Substitutions in a nanobody directed at a ginger lipid transfer protein domain

The target is a bifunctional inhibitor/plant lipid transfer protein/seed storage helical domain-containing protein from Zingiber officinale, possibly a single domain of it.

Target sequence: MTCADVRKIVGTSCVNYVTGKEAHASPTCCAAVHDLQARTPTTAMRRLVCNCLKTEATRIKNIQDQLLAALPGQCAVSLSFRLSVHIDCASIP

Starting nanobody (the binder), numbered sequentially along the chain: QVQLVESGGGLVQVGGSLRLSCVVSGSVFRYALIGWYRQAPGKRREMVADIWAGGDTKYAGSVKGRFTISRDNAKKTSYLQMNNVKPEDTGVYYCRLEFRDVYWGQGTQVTVSS

Backbone model:
């Protein structure tokens, strides 16, 4: 799985939620969150996806860190770590 | 395949209560946007209530304060609790699931009598 694959899965579907423009994560956004979680069963894959998403996040203005941290719960997806714009991808399990 | 089966409809007197159930086959229930819609004879199908995967809810103005939507992921079931029903609540009630695609149940009839 490459960063191009990650971009194709997520697109811009979560942008409106994490920037506060929508009150709820859309079903399309939540499908992307679910797909990324399901396709990353190993620590190495999760770290790869984390780095890909961190790069994509630099292109998005006004991501609110509390909304990003809330996104997995909004989609009923469980993660073993907290999402943050400041995340250290090498430290996630 | 995702299938939705509504139940719990029937005859209810004005001011009464009724609980509808929507049982969903498939593992996507937990992640889906679940909605209840209704259609009265001669009218268009209208939104009644939505519940997001994370538990947030939204209601049509005509039912707010009287109806409550909920979900139980273990049972893959959504409930619509209808309290203080009115004649205008009469219609066929449909469960709607959205994850990647939109799926509908076949509906359950609710009839409010005076």
């Amino acid at each position: 799985m490459t960063c191009a694959d990650v971009r194709k899965i997520v697109g811009t579907s979560c942008v409106n939620y994490v920037t506060g423009k929508e009150a709820h994560a859309s079903p399309t956004c939540c499908a992307a969150v679910h797909d990324l979680q399901a396709r990353t069963p190993t620590t190495a894959m999760r770290r790869l996806v984390c780095n890909c998403l961190k790069t994509e996040a630099t292109r998005i203005k006004n991501i609110q860190d509390q909304l990003l941290a809330a996104l997995p719960g909004q989609c009923a997806v469980s993660l073993s770590f907290r999402l943050s714009v400041h995340i250290d991808c090498a430290s996630i399990p | 395949q995702v299938q939705l089966v509504e139940s719990g409809g029937g005859l209810v007197q004005v001011g009464g209560s009724l609980r509808l159930s929507c049982v969903v086959s498939g593992s996507v229930f937990r992640y889906a946007l679940i909605g209840w819609y209704r259609q009265a004879p001669g009218k268009r199908r209208e939104m009644v209530a939505d519940i997001w995967a994370g538990g947030d809810t939204k209601y049509a103005g005509s039912v707010k304060g009287r109806f409550t939507i909920s979900r139980d992921n273990a049972k893959k079931t959504s409930y619509l609790q209808m309290n203080n029903v009115k004649p205008e609540d009469t219609g066929v009630y449909y469960c709607r699931l959205e994850f990647r695609d939109v799926y509908w149940g076949q509906g359950t009839q609710v009839t409010v009598s005076s």

All structures and effects on binding described here come from computation, and none from measurement.

1. Applied to the starting binder, the substitution of arginine 100 to leucine is predicted to be detrimental to binding. In the parent, the best design so far, Arg100 of CDR3 forms a salt bridge with target Asp35. Leucine is uncharged and only grazes target Thr28. In CDR1, Arg30 and Tyr31 leave target Ala76 and pick up target His34 and Ala31, respectively, while Asp56 of CDR2 gains a hydrogen bond to target Gln74. The likely cost is that a charge pair is surrendered with little packing in return. The parent is retained.

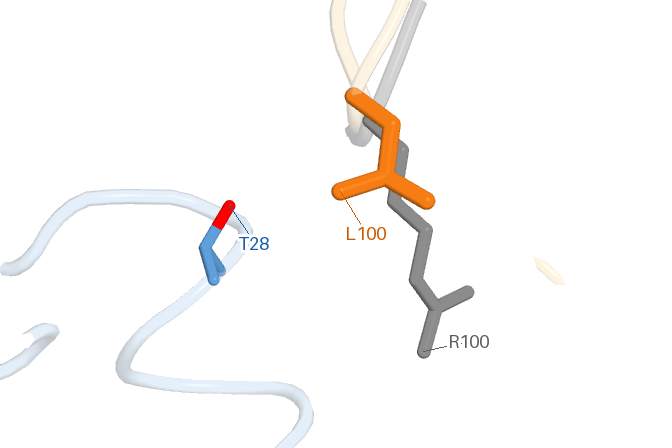
Arginine 100 to leucine near target Thr28, with the old binder laid onto the new pose, the old side chain in gray, the new one in orange and target residues in blue. These views use one predicted model apiece and draw its polar contacts as dashes; some don't hold up in repeat predictions, and the text doesn't count them.

2. With leucine 33 to lysine, the modelled hold of the binder on the target is essentially unchanged. Leu33, in CDR1, rests against Pro27 in a target helix, and lysine does the same, although binder Arg30 no longer packs against target Ala76. The hydrocarbon stem of lysine can probably stand in for leucine on the proline ring, with no evident benefit from the charge. Leu33 is kept.

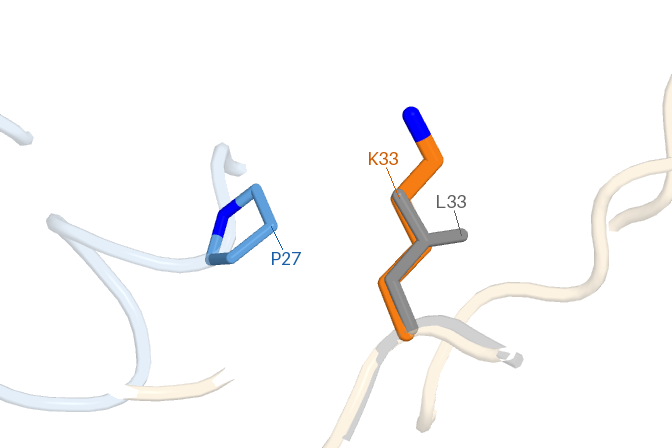
Leucine 33 to lysine, shown with target Pro27.

3. In comparison to the parent, the binder carrying alanine 53 to asparagine and arginine 100 to tyrosine shows a large loss of predicted affinity. In the parent, Ala53 of CDR2 lies against target Cys75 and Arg100 pairs with target Asp35. The variant has no reliably modelled position on the target, so its contacts cannot be read. A larger, polar group at 53 and the loss of the charge at 100 are both plausible causes, and their effects cannot be separated. Neither substitution is carried forward.

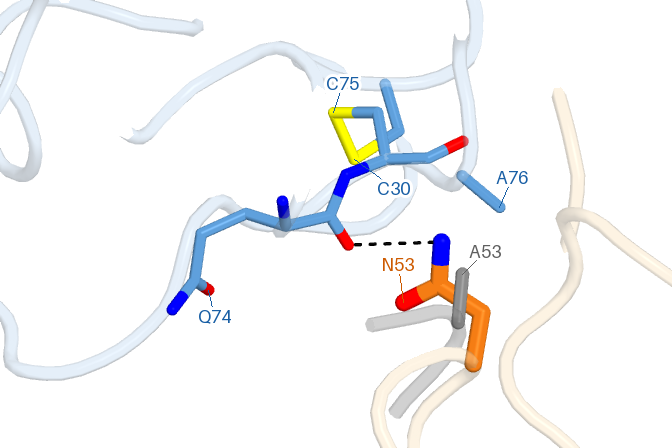
Alanine 53 to asparagine, shown with target Cys30, Gln74, Cys75 and Ala76.

4. For binding to the target, aspartate 56 to glutamate is computed to be harmful. Asp56, in CDR2, both hydrogen-bonds to and lies against His24 in a target loop. Glutamate preserves these interactions and adds a hydrogen bond to target Gln74, while binder Arg30 loses its packing against target Ala76. The contacts do not readily explain the decline, though the longer, more flexible side chain may be costlier to hold in place. Asp56 stays.

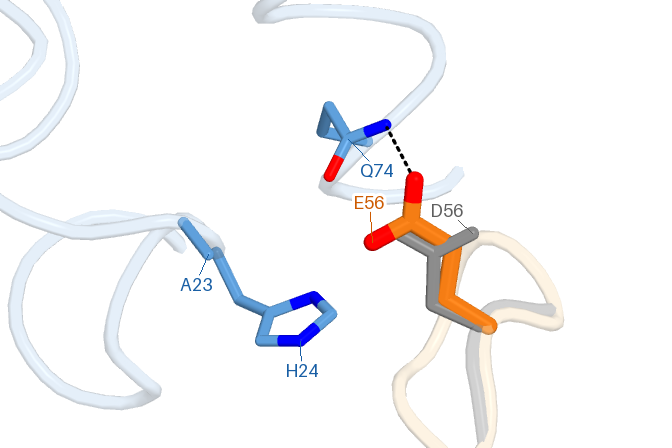
Aspartate 56 to glutamate, shown with target Ala23, His24 and Gln74.

5. Binding after alanine 53 to proline is predicted to improve. Proline sits against Cys75, in a helical stretch of the target, just as alanine does. The only other difference is that binder Arg30 stops packing against target Ala76, so no new contact accounts for the gain. Proline is compact and nonpolar, and its ring restricts the backbone, which may hold CDR2 in a shape that suits the target. This variant becomes the parent.

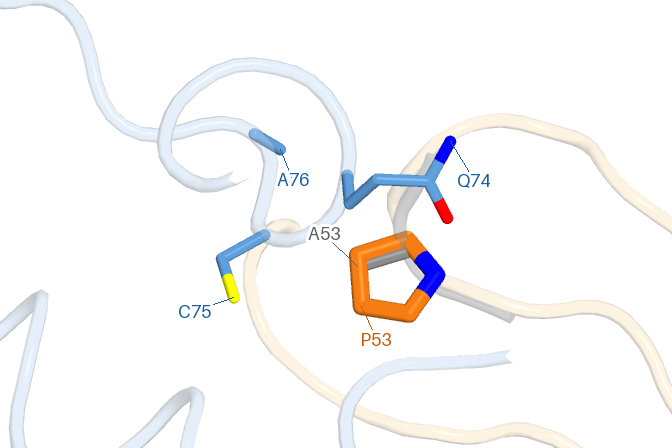
Alanine 53 to proline, shown with target Gln74, Cys75 and Ala76.

6. Applied to this new parent, tyrosine 31 to isoleucine is predicted to be strongly detrimental. Tyr31, in CDR1, spans from His34 in a target helix to Ala76 and Val77 in a target loop. Isoleucine keeps only the His34 contact. New hydrogen bonds from binder Trp52 to the backbone of target Ala25 and from binder Asp56 to target Gln74 do not compensate. The short, branched side chain appears unable to bridge helix and loop as tyrosine does, and Tyr31 is retained.

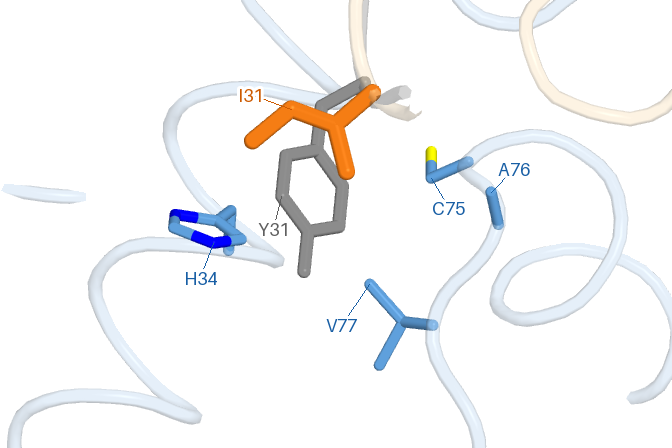
Tyrosine 31 to isoleucine, shown with target His34, Cys75, Ala76 and Val77.

7. With tyrosine 31 to phenylalanine and leucine 33 to isoleucine, the predicted hold on the target loosens greatly. Phe31 lies against target Ala31 and His34 but no longer reaches target Ala76 or Val77, while Ile33 keeps the contact with target Pro27. Binder Arg30 loses its hydrogen bond to the target Ala76 backbone, and binder Asp56 gains one to target Gln74. The retreat from the target loop suggests that the tyrosine hydroxyl helps to seat the ring, but the branching of Ile33 could also contribute. Both substitutions are discarded.

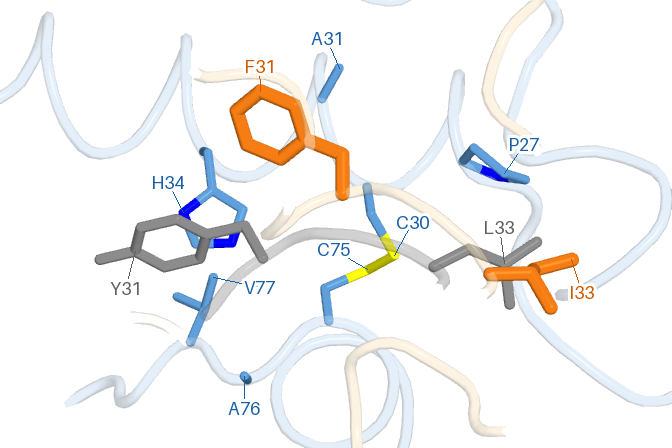
Tyrosine 31 to phenylalanine and leucine 33 to isoleucine, shown with target Pro27, Cys30, Ala31, His34, Cys75, Ala76 and Val77.

8. Relative to the parent, the binder carrying arginine 30 to tyrosine shows a large loss of computed affinity. Arg30, in CDR1, donates a hydrogen bond to the backbone of target Ala76. Tyrosine does not reproduce it and makes only a glancing contact with target Cys75, and the neighbouring binder Tyr31 loses target Val77. A stiff ring in place of the flexible arginine may unsettle the fit of CDR1 against the target loop. The parent stands.

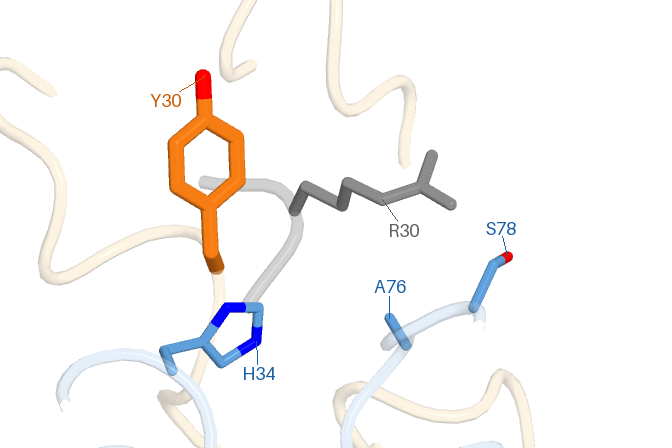
Arginine 30 to tyrosine, shown with target His34, Ala76 and Ser78.

9. For binding to the target, the combination of tyrosine 31 to leucine and arginine 100 to asparagine is predicted to be very harmful. In the parent, Tyr31 covers target His34, Ala76 and Val77, while Arg100 lies against target Ala31 and forms its salt bridge with target Asp35. The variant cannot be placed on the target with confidence. Leucine lacks the reach of tyrosine and asparagine lacks the charge and length of arginine, so CDR1 and CDR3 may be weakened together. Neither can be singled out, and neither is kept.

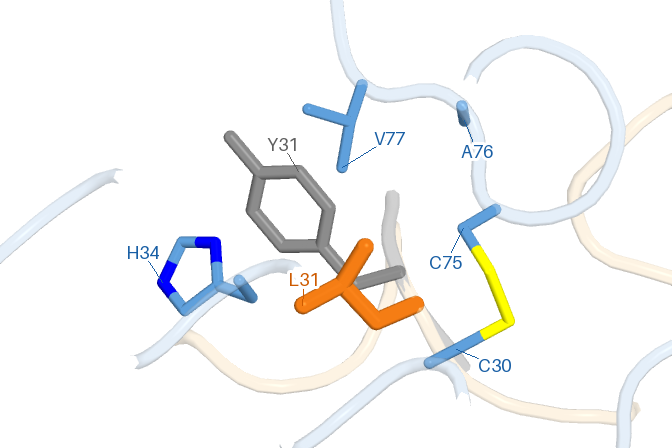
Tyrosine 31 to leucine, shown with target Cys30, His34, Cys75, Ala76 and Val77.

10. Binding after aspartate 56 to asparagine and phenylalanine 99 to leucine is expected to fall sharply. Asn56 maintains the hydrogen bond and packing with target His24. In CDR3, Phe99 lies against Ala31 and His34 on the target helix, whereas Leu99 keeps Ala31 and exchanges His34 for Pro27. Binder Tyr31 also loses target Ala76. The missing aromatic contact with the histidine is a plausible cause, but removal of the negative charge at 56 may matter as well. The parent is unchanged.

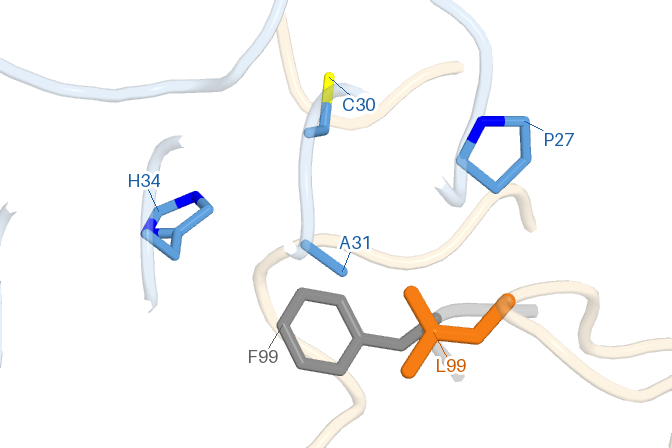
Phenylalanine 99 to leucine, shown with target Pro27, Cys30, Ala31 and His34.

11. Applied to the same parent, arginine 30 to isoleucine is predicted to be highly detrimental. The isoleucine side chain cannot hydrogen-bond to the target Ala76 backbone and only brushes target His34. The effect spreads along CDR1, with Tyr31 losing target Ala76 and Val77 and Leu33 losing target Pro27. As with tyrosine at this position, the damage may come largely from displacing the neighbouring residues. Arg30 is retained.

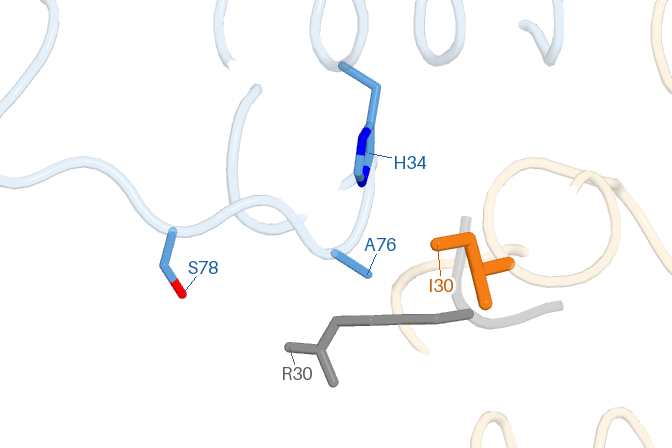
Arginine 30 to isoleucine, shown with target His34, Ala76 and Ser78.

12. With proline 53 to phenylalanine, the computed hold on the target loosens severely. Pro53 fits against target Cys75, but the phenylalanine variant yields no dependable model of the complex. Since both alanine and proline are accommodated here, the space is probably too tight for an aromatic ring. Pro53 stays.

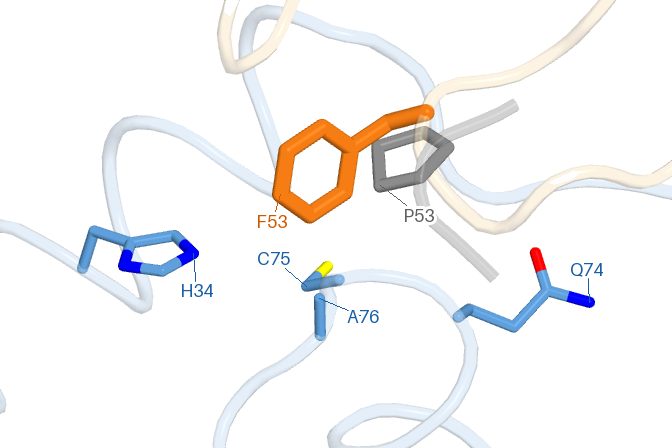
Proline 53 to phenylalanine, shown with target His34, Gln74, Cys75 and Ala76.

13. Compared with the parent, the binder carrying tyrosine 31 to glutamine and proline 53 to phenylalanine shows a large loss of predicted affinity. The substitutions remove the ring that covers target His34, Ala76 and Val77 and the proline that meets target Cys75, and the position of the binder is again uncertain. Phe53 alone gives a similar result, so this variant says little about glutamine at 31. Both are dropped.

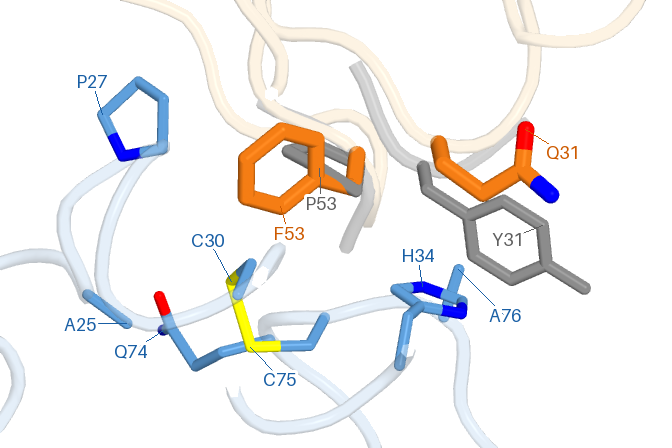
Proline 53 to phenylalanine and tyrosine 31 to glutamine, shown with target Ala25, Pro27, Cys30, His34, Gln74, Cys75 and Ala76.

14. For binding to the target, glycine 54 to alanine is predicted to be beneficial. Gly54, in CDR2, forms a backbone-to-backbone hydrogen bond with target Gln74. In the variant that bond gives way to packing of Ala54 against the same residue, and the other contacts persist. The methyl group probably adds a close nonpolar fit, and replacing glycine may also make the loop less mobile. This variant, with Pro53 and Ala54, becomes the parent.

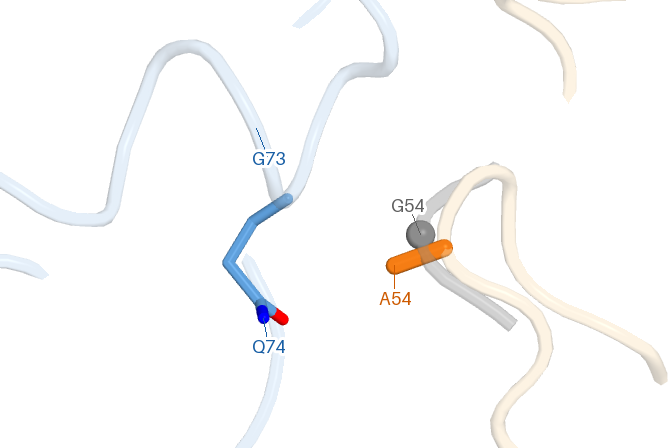
Glycine 54 to alanine, shown with target Gly73 and Gln74.

15. Binding after proline 53 to tyrosine is computed to be greatly reduced. The proline that rests on target Cys75 is replaced by a much larger side chain, and no well-defined complex emerges. The result mirrors that for phenylalanine and supports the inference that this site has little room, whether or not the ring bears a hydroxyl. The parent is retained.

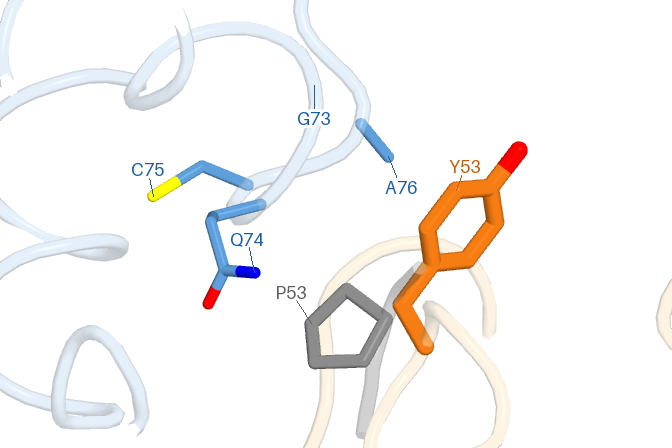
Proline 53 to tyrosine, shown with target Gly73, Gln74, Cys75 and Ala76.

16. Applied together, alanine 32 to serine and arginine 100 to proline are predicted to be beneficial. Binder residue 32, in CDR1, has no consistent contact with the target as either alanine or serine. Pro100 gives up the salt bridge with target Asp35 and instead lies against Thr28 and Ala31 on the target helix, while binder Phe99 gains target Cys30. Binder Arg30 loses its hydrogen bond to the target Ala76 backbone. A closer fit of CDR3 on the helix appears to outweigh the lost polar interactions, although an indirect contribution from Ser32 cannot be excluded. Both substitutions pass into the new parent.

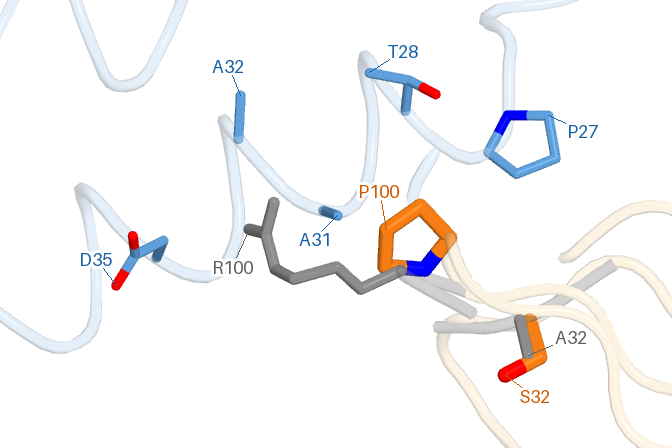
Arginine 100 to proline and alanine 32 to serine in the binder, shown with target Pro27, Thr28, Ala31, Ala32 and Asp35.

17. With proline 100 to leucine, the modelled hold on the target loosens greatly. Leucine retains target Ala31 but loses target Thr28, and binder Phe99 no longer reaches target Cys30. Ser32 is present in both designs, so this difference belongs to position 100. Hydrophobicity alone is evidently insufficient, and the compact, constrained proline probably shapes CDR3 so that it and Phe99 both meet the helix. Pro100 is kept.

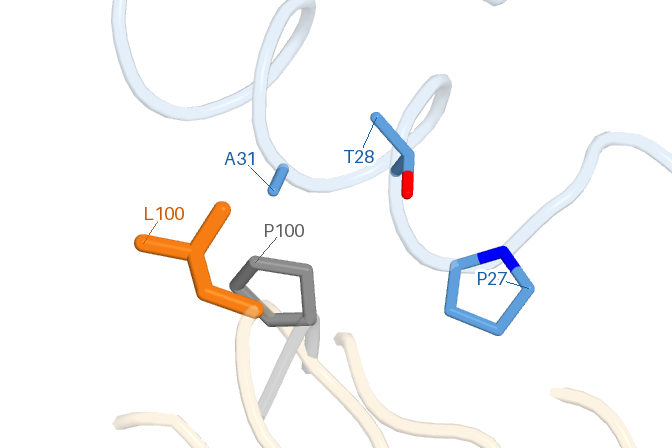
Proline 100 to leucine, shown with target Pro27, Thr28 and Ala31.

The best design overall is variant 16, which differs from the starting binder by Ser32, Pro53, Ala54 and Pro100. It is predicted to bind far better than the start, and its interface is modelled with confidence.

Final sequence: QVQLVESGGGLVQVGGSLRLSCVVSGSVFRYSLIGWYRQAPGKRREMVADIWPAGDTKYAGSVKGRFTISRDNAKKTSYLQMNNVKPEDTGVYYCRLEFPDVYWGQGTQVTVSS

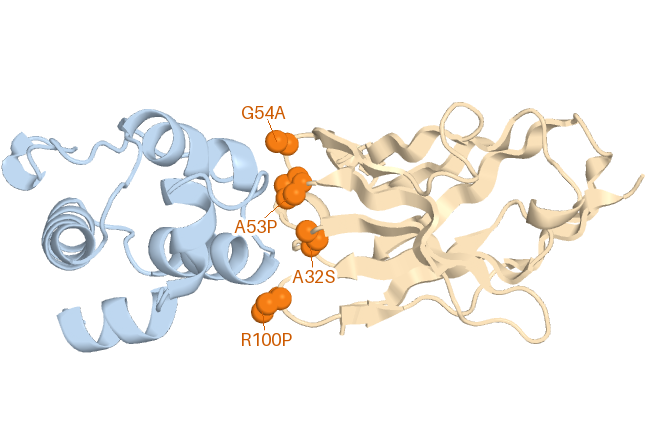
The whole final complex, with the target in pale blue, the binder in pale orange and the side chains that differ from the start as orange spheres.

For this target, the predictions favor close, largely nonpolar packing across the helical surface from Pro27 to His34 and the segment from Gln74 to Val77. In CDR1, they favor tyrosine at 31, bridging target His34, Ala76 and Val77. Leucine at 33 covers target Pro27, where lysine is also tolerated. Arginine is preferred to tyrosine or isoleucine at 30, possibly as support for Tyr31, although it makes no steady target contact in the final design and those replacements were tested only in an earlier parent.

In CDR2, the predictions favor small residues, with proline at 53 against target Cys75 and alanine at 54 against target Gln74, and they prefer aspartate to glutamate at 56 beside target His24. In CDR3, they favor proline at 100 against target Thr28 and Ala31, next to Phe99 on target Cys30, Ala31 and His34, although Phe99 was replaced only alongside another substitution. Binder Trp52 and Glu98 pack against target His24 and Pro27, respectively, but were never varied.

The predictions argue against aromatic bulk at 53, leucine at 100, and changes that draw binder Tyr31 away from the target loop. Polar contacts alone are a poor guide here, since a hydrogen bond from position 56 to target Gln74 is gained only in variants predicted to bind more weakly, and the best design does without the salt bridge to target Asp35.